# Reshaping a minibinder against RuvC

The binder covers a patch of helices and adjoining loops on bacterial RuvC, the crossover junction endodeoxyribonuclease. In the starting design, an 84-residue minibinder, the third strand runs alongside a target loop, while the second helix lies across a largely nonpolar helical surface. All structures and binding outcomes here are computational predictions, and none is measured.

Target sequence: MIVLGIEPGYAIVGWGVVDYQNTRFRPLAYGAITTPADMEFSARLERIYDEMSLILAKYKPQEASVEELFFTNNKTTGIGVGQARGVILLACRKAGVPVSEYTPMQVKQAVVGYGKAEKKQVMEMTKVLLSLPSVPKPDDTADALAMAICHGHCAGSLYSKLMRRG

Starting binder: MKNEDVLRLKFEYGDYKAELIVSKSGSPILFEESKDGKILSFKIMAKIIKYILKKLKKDYKKSKYYKIMKDFLEYNLEAAEKLI

Folding the sequences together gives this model.
């Protein structure tokens, strides 16, 4: 199963494509979409949409995994991320790619086996599970790959039902 | 005929506990936790997984889920050991 993981953002959108078979992962591609701060807002959203659409067309993932929004204290950043996330979901929908959402705790649990894992532990485990030479940069790319691993483990399992509480 | 069997196994290893959940569909799920809330190192995670593998071989080798649990745990053990 080819899975696209996505770390939504406004300035940086992390993405990673993995092939999940027989409880094992193989990385196919990964990277980041960037938009400069001096670019007009709607042009930034257009770039995110266009580049995500190209990724979807090139790698033809069967399913996508996106981080669930979690707002604590930064309303302005949260709105921008939410808008970018909406554009990403639209691109996936138009490409016919079903999307599943996961919380940060679900990703940590699926990748490391420990829901309170540190971000560094998740990144290091992601590197090793995918046999990468180093933890990808920017961090958003590594987070997107962890999203893909999470979905590979959770797709079609009882795990998805248990973790949807909330 | 539909048969949605779920196997939920609990383990205790010193100051740590774990739960392994498996069904017909999807990957097994492993939860690891310290009893006192301490952060788990990869060394401790590896020790917990090794303990679970020993218990599965002893008590669940004939389970229809044995192979998928073993394969999942060995993959995660190999990963954790590289990070010790």
């Amino acid at each position: 199963m080819i899975v696209l993981g996505i770390e939504p953002g406004y300035a940086i959108v992390g993405w990673g494509v993995v092939d999940y078979q027989n409880t094992r992962f193989r990385p196919l591609a990964y990277g980041a979409i960037t938009t400069p701060a001096d670019m007009e807002f709607s042009a930034r959203l257009e770039r995110i949409y266009d580049e995500m659409s190209l990724i979807l067309a090139k790698y033809k993932p069967q399913e996508a995994s996106v981080e669930e929004l979690f707002f604590t204290n930064n309303k302005t950043t949260g709105i921008g991320v939410g808008q970018a996330r909406g554009v990403i979901l639209l691109a996936c929908r138009k490409a016919g790619v079903p999307v599943s959402e996961y919380t940060p705790m679900q990703v940590k649990q699926a990748v490391v086996g420990y829901g309170k894992a540190e971000k560094k532990q998740v990144m290091e485990m992601t590197k090793v599970l995918l046999s990468l030479p180093s933890v990808p940069k920017p961090d958003d790319t590594a987070d997107a790959l962890a999203m893909a691993i999470c979905h590979g483990h959770c797709a079609g399992s009882l795990y998805s039902k248990l973790m949807r509480r909330g | 005929m539909k048969n949605e069997d779920v196997l939920r196994l609990k383990f205790e290893y010193g100051d740590y506990k774990a739960e392994l959940i498996v069904s017909k569909s999807g990957s097994p799920i492993l939860f690891e936790e310290s009893k006192d809330g301490k952060i788990l190192s990869f060394k401790i995670m590896a020790k917990i997984i090794k303990y679970i593998l020993k218990k599965l071989k002893k008590d669940y080798k004939k389970s229809k889920y044995y192979k998928i649990m073993k394969d999942f745990l060995e993959y995660n053990l190999e990963a954790a050991e590289k990070l010790i």

Each mutant is made from, and compared with, the incumbent, meaning the best design so far.

## 1. What does I39G + Y75F do?

The pair ranks worse than the starting design. Binder I39 only grazes the target, whereas binder Y75 rests against target T23, R24, F25 and L129 and hydrogen-bonds to the L129 backbone. Phenylalanine lacks the hydroxyl for that bond, and glycine may loosen the loop at position 39. The mutant cannot be placed reliably on RuvC, so both explanations remain guesses.

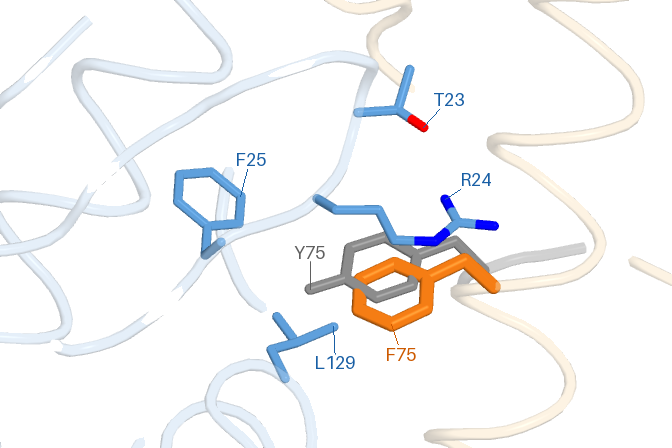
Y75F beside target T23, R24, F25 and L129, with the old side chain in gray, the new one in orange and target residues in blue. In every panel, a dashed line is a polar contact in that particular model; the description keeps to bonds found in a majority of the models.

## 2. How does A79K fare?

It is predicted to weaken binding. In the binder's second helix, both alanine and lysine meet target M125, V128 and L129. Binder F42 gains contact with target M125, while binder Y75 loses target T23. A long, charged side chain probably sits poorly on this nonpolar patch.

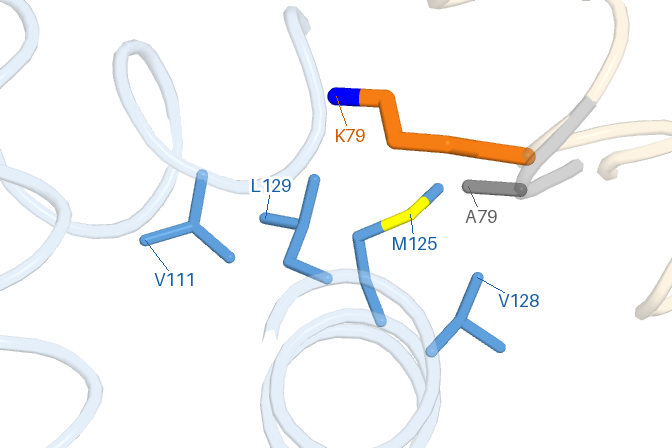
A79K among target V111, M125, V128 and L129.

## 3. What follows from E32S?

This mutant ranks better and becomes the incumbent. Position 32, in the binder's third strand, already pairs backbone to backbone with target G113. Serine preserves that pairing and adds a side-chain hydrogen bond to the G113 backbone. Its short reach seems well suited to the nearby loop, even though binder V6 and S25 lose their links to target L158 and G156. Binder S23 also picks up target S157.

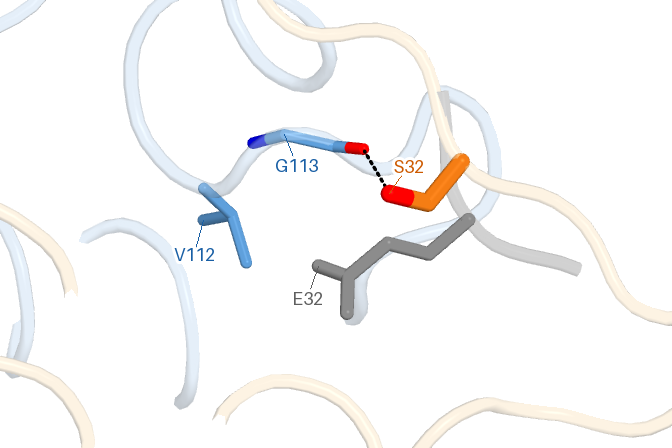
E32S next to target V112 and G113.

## 4. What is the effect of S23N?

The ranking is essentially unchanged, and the incumbent keeps S23. Either side chain in the binder's second strand touches target S157, which suggests that this contact accepts both small polar residues.

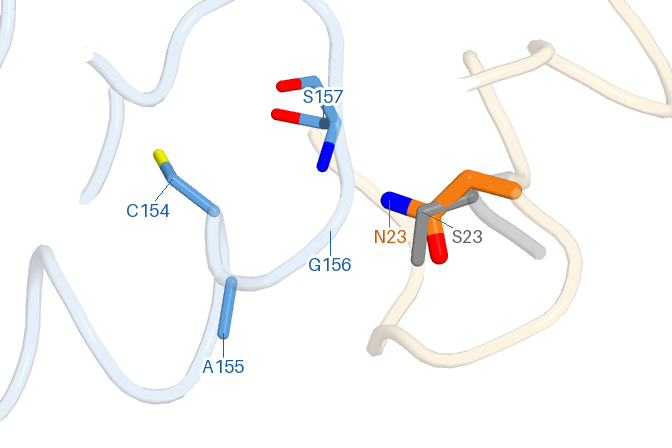
S23N near target C154, A155, G156 and S157.

## 5. How does S32N + L40V compare?

The predicted effect is negative. Asparagine reproduces serine's hydrogen bonding to target G113. In the binder's loop, valine still touches target Y114, but the backbone hydrogen bond from position 40 to target Q121 disappears. That loss makes L40V a plausible cause, although the paired mutations cannot be judged separately.

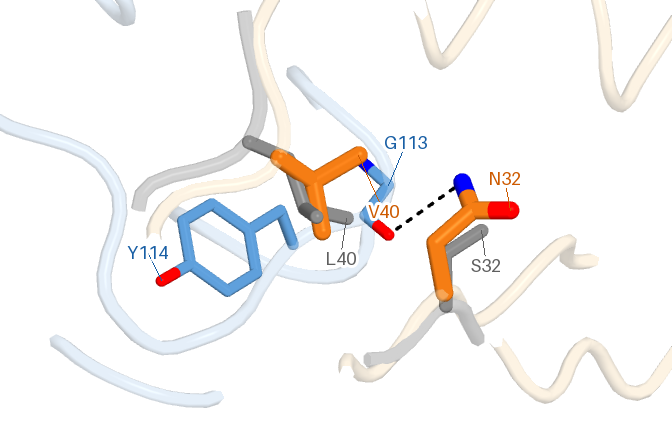
S32N + L40V with target G113 and Y114.

## 6. What happens with F72N?

By the model, this mutant is less likely to bind. F72, in the binder's second helix, spans target T23 and H153, while asparagine reaches only T23. The small amide probably cannot replace a broad ring against the histidine. Elsewhere, binder S25 regains its bond to target G156, and binder S23 loses target S157.

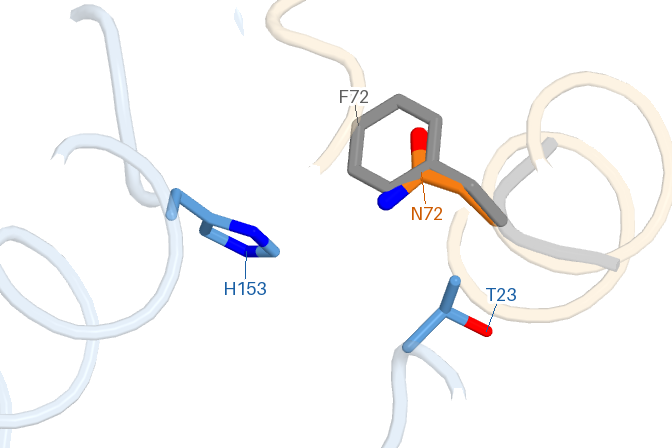
F72N beside target T23 and H153.

## 7. Where does L83F land?

It ranks far worse. Near the end of the binder's second helix, leucine nestles against target E124, M125 and V128. Phenylalanine loses M125, and binder Y75 loses target T23. Both side chains are hydrophobic, so shape is the likely issue: a flat, rigid ring may not fit where a branched chain does.

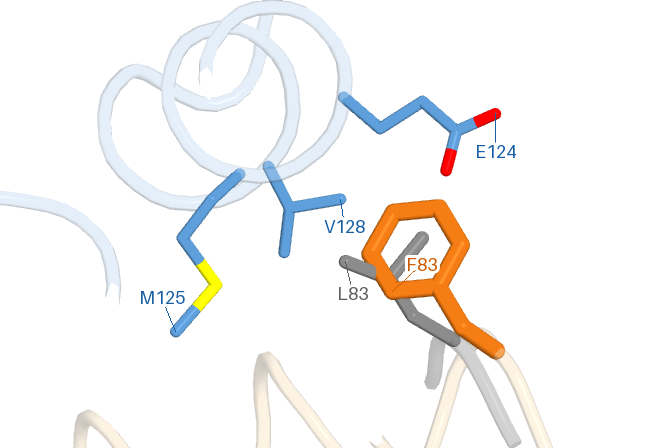
L83F against target E124, M125 and V128.

## 8. What does F42S do?

The mutation is expected to reduce affinity. F42, in the binder's first helix, leans on target Q121, which serine scarcely reaches. Removing the ring probably leaves this part of the target less well covered.

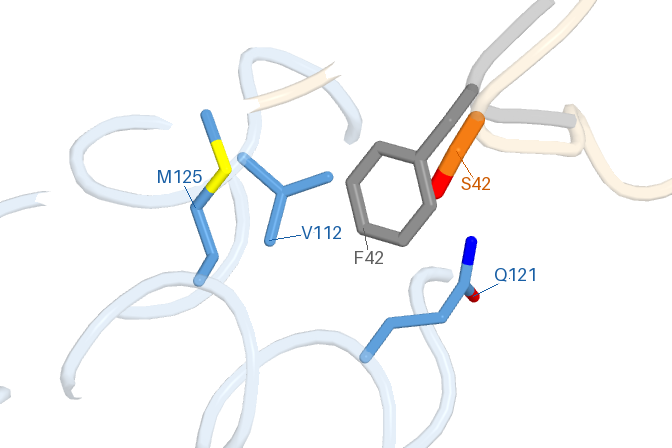
F42S near target V112, Q121 and M125.

## 9. How does F31T + K38L fare?

The predicted effect is strongly negative. In the incumbent, F31 of the third strand touches target Q109 and Y159, and the backbone of binder loop residue K38 hydrogen-bonds to target Y114. No trustworthy arrangement of the mutant complex emerges, so its contacts cannot explain the drop, and neither mutation can be singled out.

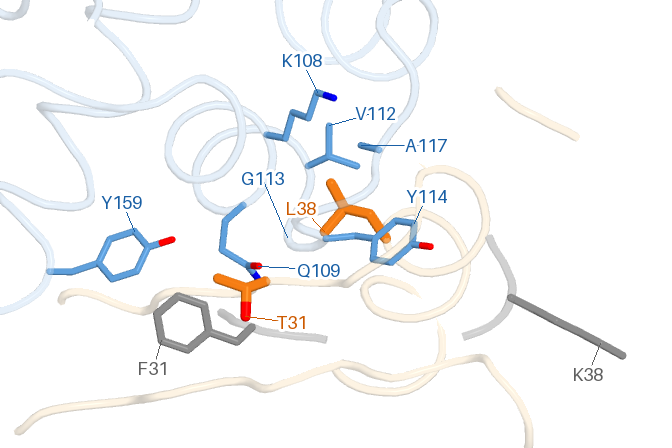
F31T + K38L laid onto the incumbent's pose, near target Q109, G113, Y114 and Y159.

## 10. What comes of I21G + M45I?

Together they are predicted to strengthen binding, and both are carried forward. Position 21, in the binder's second strand, has no consistent target contact before or after. In the first helix, isoleucine only brushes target V112, which methionine contacts more fully. Binder I29 meanwhile trades target C154 for A110. These contacts offer no clear explanation for the gain.

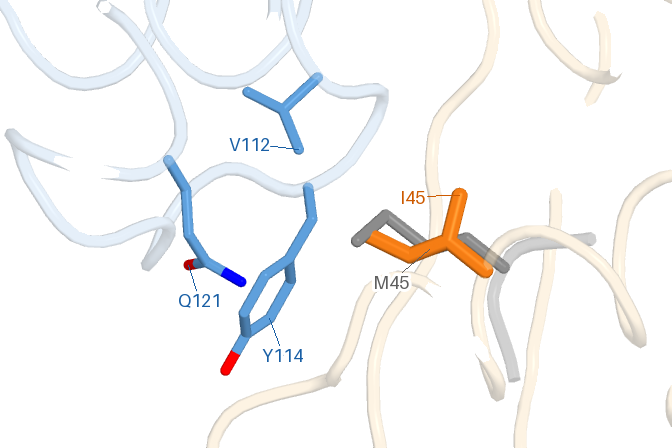
M45I with target V112, Y114 and Q121.

## 11. How does N3Q compare?

It ranks about level with the incumbent and is not kept. In the binder's opening loop, asparagine has no lasting target contact, whereas the longer glutamine hydrogen-bonds to the backbone of target S160. Such a bond may gain little if it displaces water and restrains a mobile chain end.

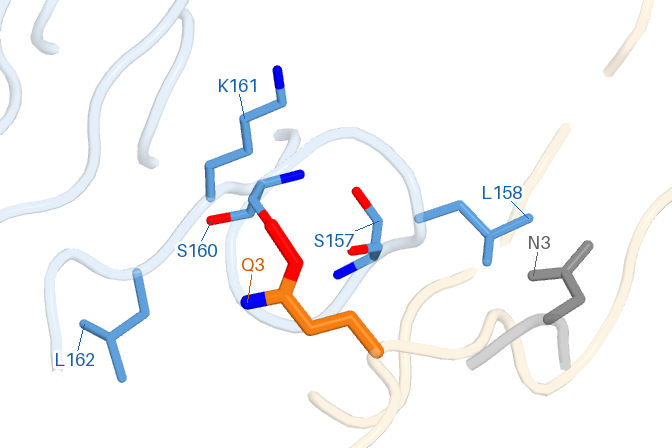
N3Q near target S157, L158, S160, K161 and L162, with the old binder laid onto the new pose.

## 12. What is the effect of F72Y?

Predicted binding stays much the same, so F72 remains. Tyrosine touches target T23 and H153 just as phenylalanine does. Taken with F72N, this suggests that the ring is the useful feature and the hydroxyl adds little.

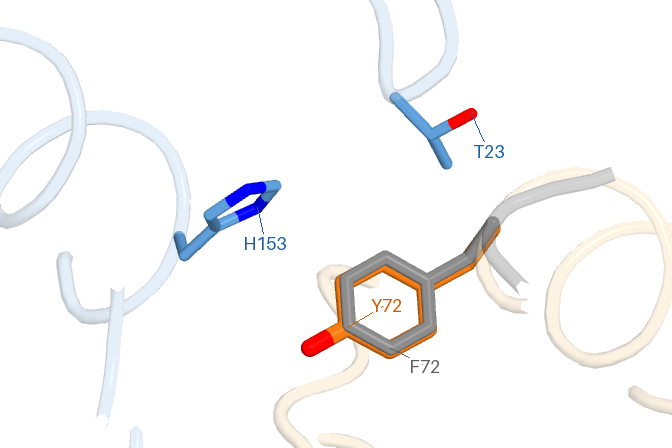
F72Y beside target T23 and H153.

## 13. What happens with I39K?

It is expected to enhance affinity and joins the incumbent. This binder loop position exchanges a nonpolar contact with target Y114 for a salt bridge with target E118. The pairing of opposite charges appears to outweigh both that lost contact and the loss of binder K38's backbone bond to Y114.

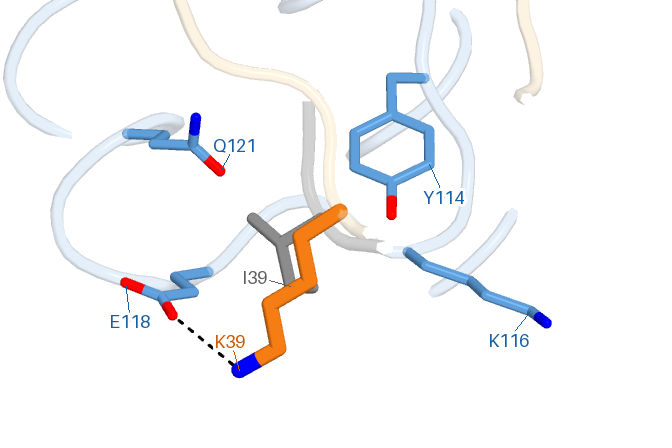
I39K among target Y114, K116, E118 and Q121.

## 14. Where does D5S + A79I land?

By the model, this mutant is far less likely to bind. Binder loop position 5 loses target L158. Isoleucine at 79 retains target M125, V128 and L129, but nearby binder F72 and Y75 both lose target T23, and Y75 loses its bond to the L129 backbone. Binder K38 regains its bond to target Y114. Extra bulk at 79 may displace the helix, consistent with A79K, though D5S could also contribute.

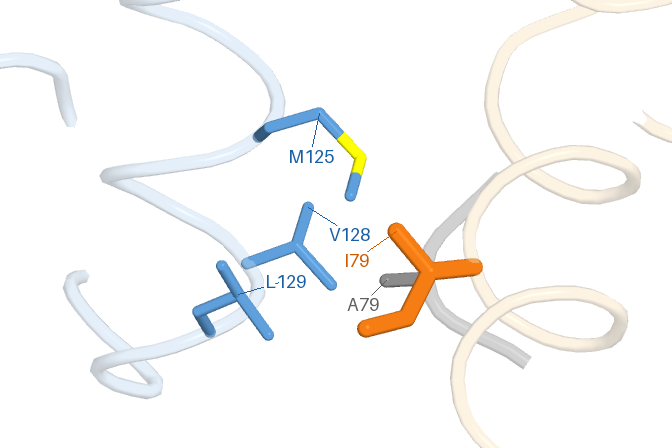
A79I against target M125, V128 and L129.

## 15. What follows from Y75A?

The mutant ranks worse. Tyrosine in the binder's second helix touches target T23, R24 and L129 and bonds to the L129 backbone, while alanine keeps only R24. The missing ring and hydroxyl probably cost more than is recovered by the return of binder K38's bond to target Y114.

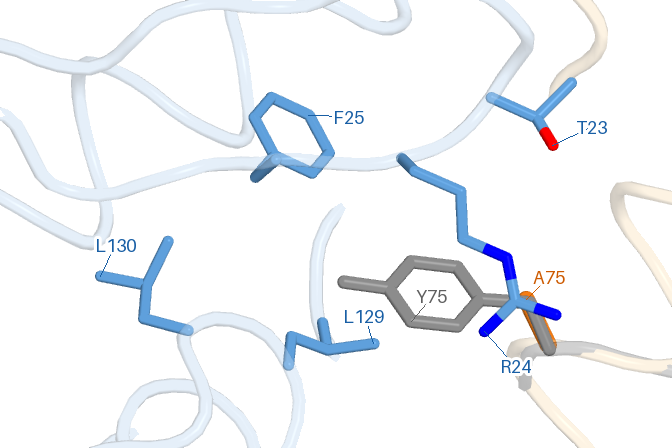
Y75A with target T23, R24, F25, L129 and L130.

## 16. What does I45L do?

The predicted effect is neutral, and I45 stays. From the binder's first helix, both isomers merely skim target V112 and Y114, so the placement of their branch seems to matter little.

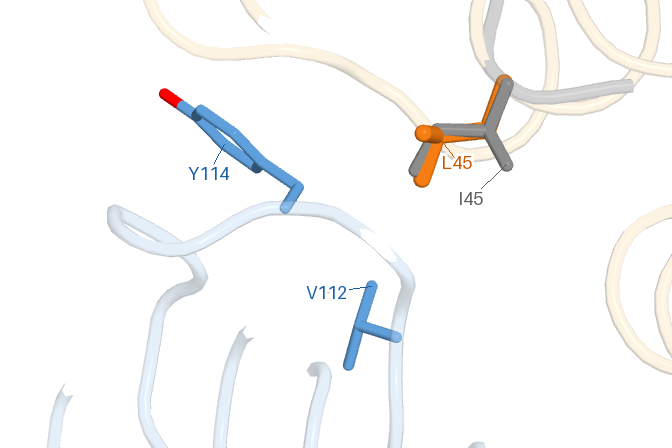
I45L near target V112 and Y114.

## 17. How does D71S + Y75L fare?

This pair is predicted to weaken binding greatly. Both positions lie in the binder's second helix, where either residue at 71 hardly reaches target T23. Leucine at 75 still touches target L129 but gives up T23, R24 and the bond to the L129 backbone. Losing tyrosine plausibly hurts again, although the size of the drop cannot be assigned to Y75L alone.

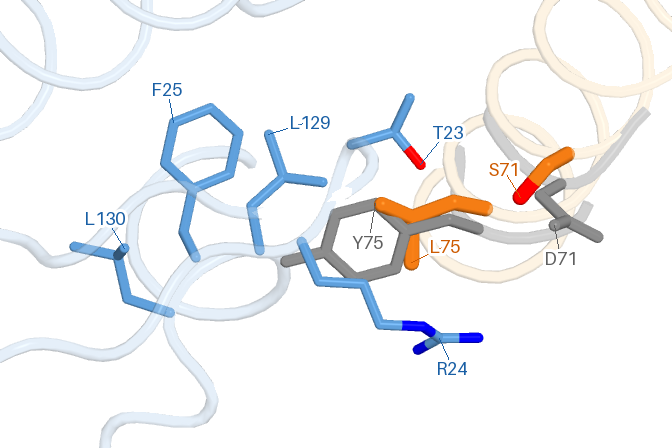
D71S + Y75L beside target T23, R24, F25, L129 and L130.

## 18. What comes of F31D + N76Y?

The mutant ranks better, and both mutations are kept. In the binder's third strand, aspartate loses target Y159 but stays against Q109, hydrogen-bonding to it and to the target G115 backbone. In the second helix, N76 touches only target M125. Tyrosine also reaches target V111, L129 and H153, and hydrogen-bonds to H153 and the A110 backbone.

The ring appears to fill a nonpolar recess while its hydroxyl finds polar partners, but either mutation could supply the gain. Elsewhere, binder I45 settles against target Y114 and the binder D71 backbone bonds to target R24, while binder P28, I29 and F42 lose target T23, A110 and M125, respectively.

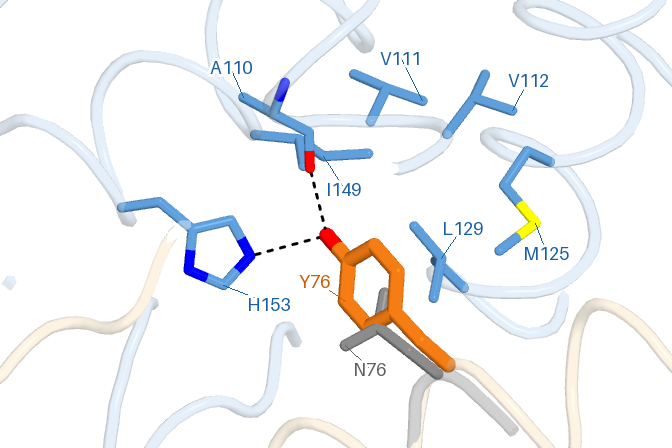
N76Y among target A110, V111, M125, L129 and H153.

## What RuvC asks of a binder

The best design overall carries I21G + F31D + E32S + I39K + M45I + N76Y. It ranks far better than the start, and its interface is predicted with confidence.

Final binder: MKNEDVLRLKFEYGDYKAELGVSKSGSPILDSESKDGKKLSFKIIAKIIKYILKKLKKDYKKSKYYKIMKDFLEYYLEAAEKLI

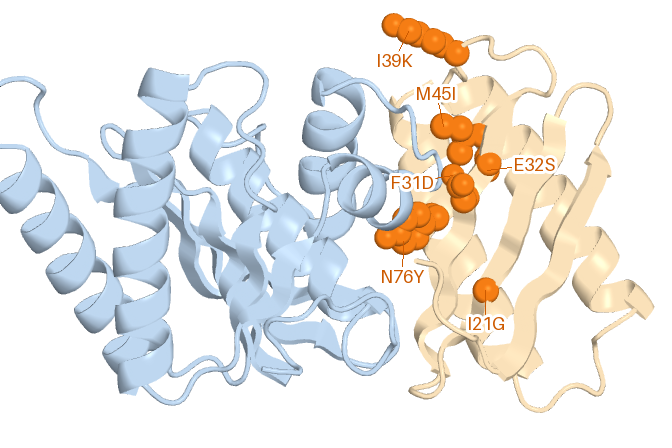
The whole final complex, with RuvC in pale blue, the binder in pale orange and side chains that differ from the start as orange spheres.

The predictions favor a binder helix closely fitted to target M125, V128 and L129 and extending toward T23, R24 and H153. On that helix, they prefer an aromatic ring at 72, tyrosine at 75, a small alanine at 79 and leucine at 83. Tyrosine at 76 is favored together with aspartate at 31 in the third strand.

Along the target loop from G113 to E118, they favor polar partners: serine at binder position 32 for the G113 backbone and lysine at 39 for E118. Binder L40 and F42 are worth retaining beside target Q121, while binder positions 3, 23 and 45 tolerate the conservative swaps tried.

The predictions argue against bulk at binder position 79, phenylalanine at 83, and removing the rings at 42, 72 or 75.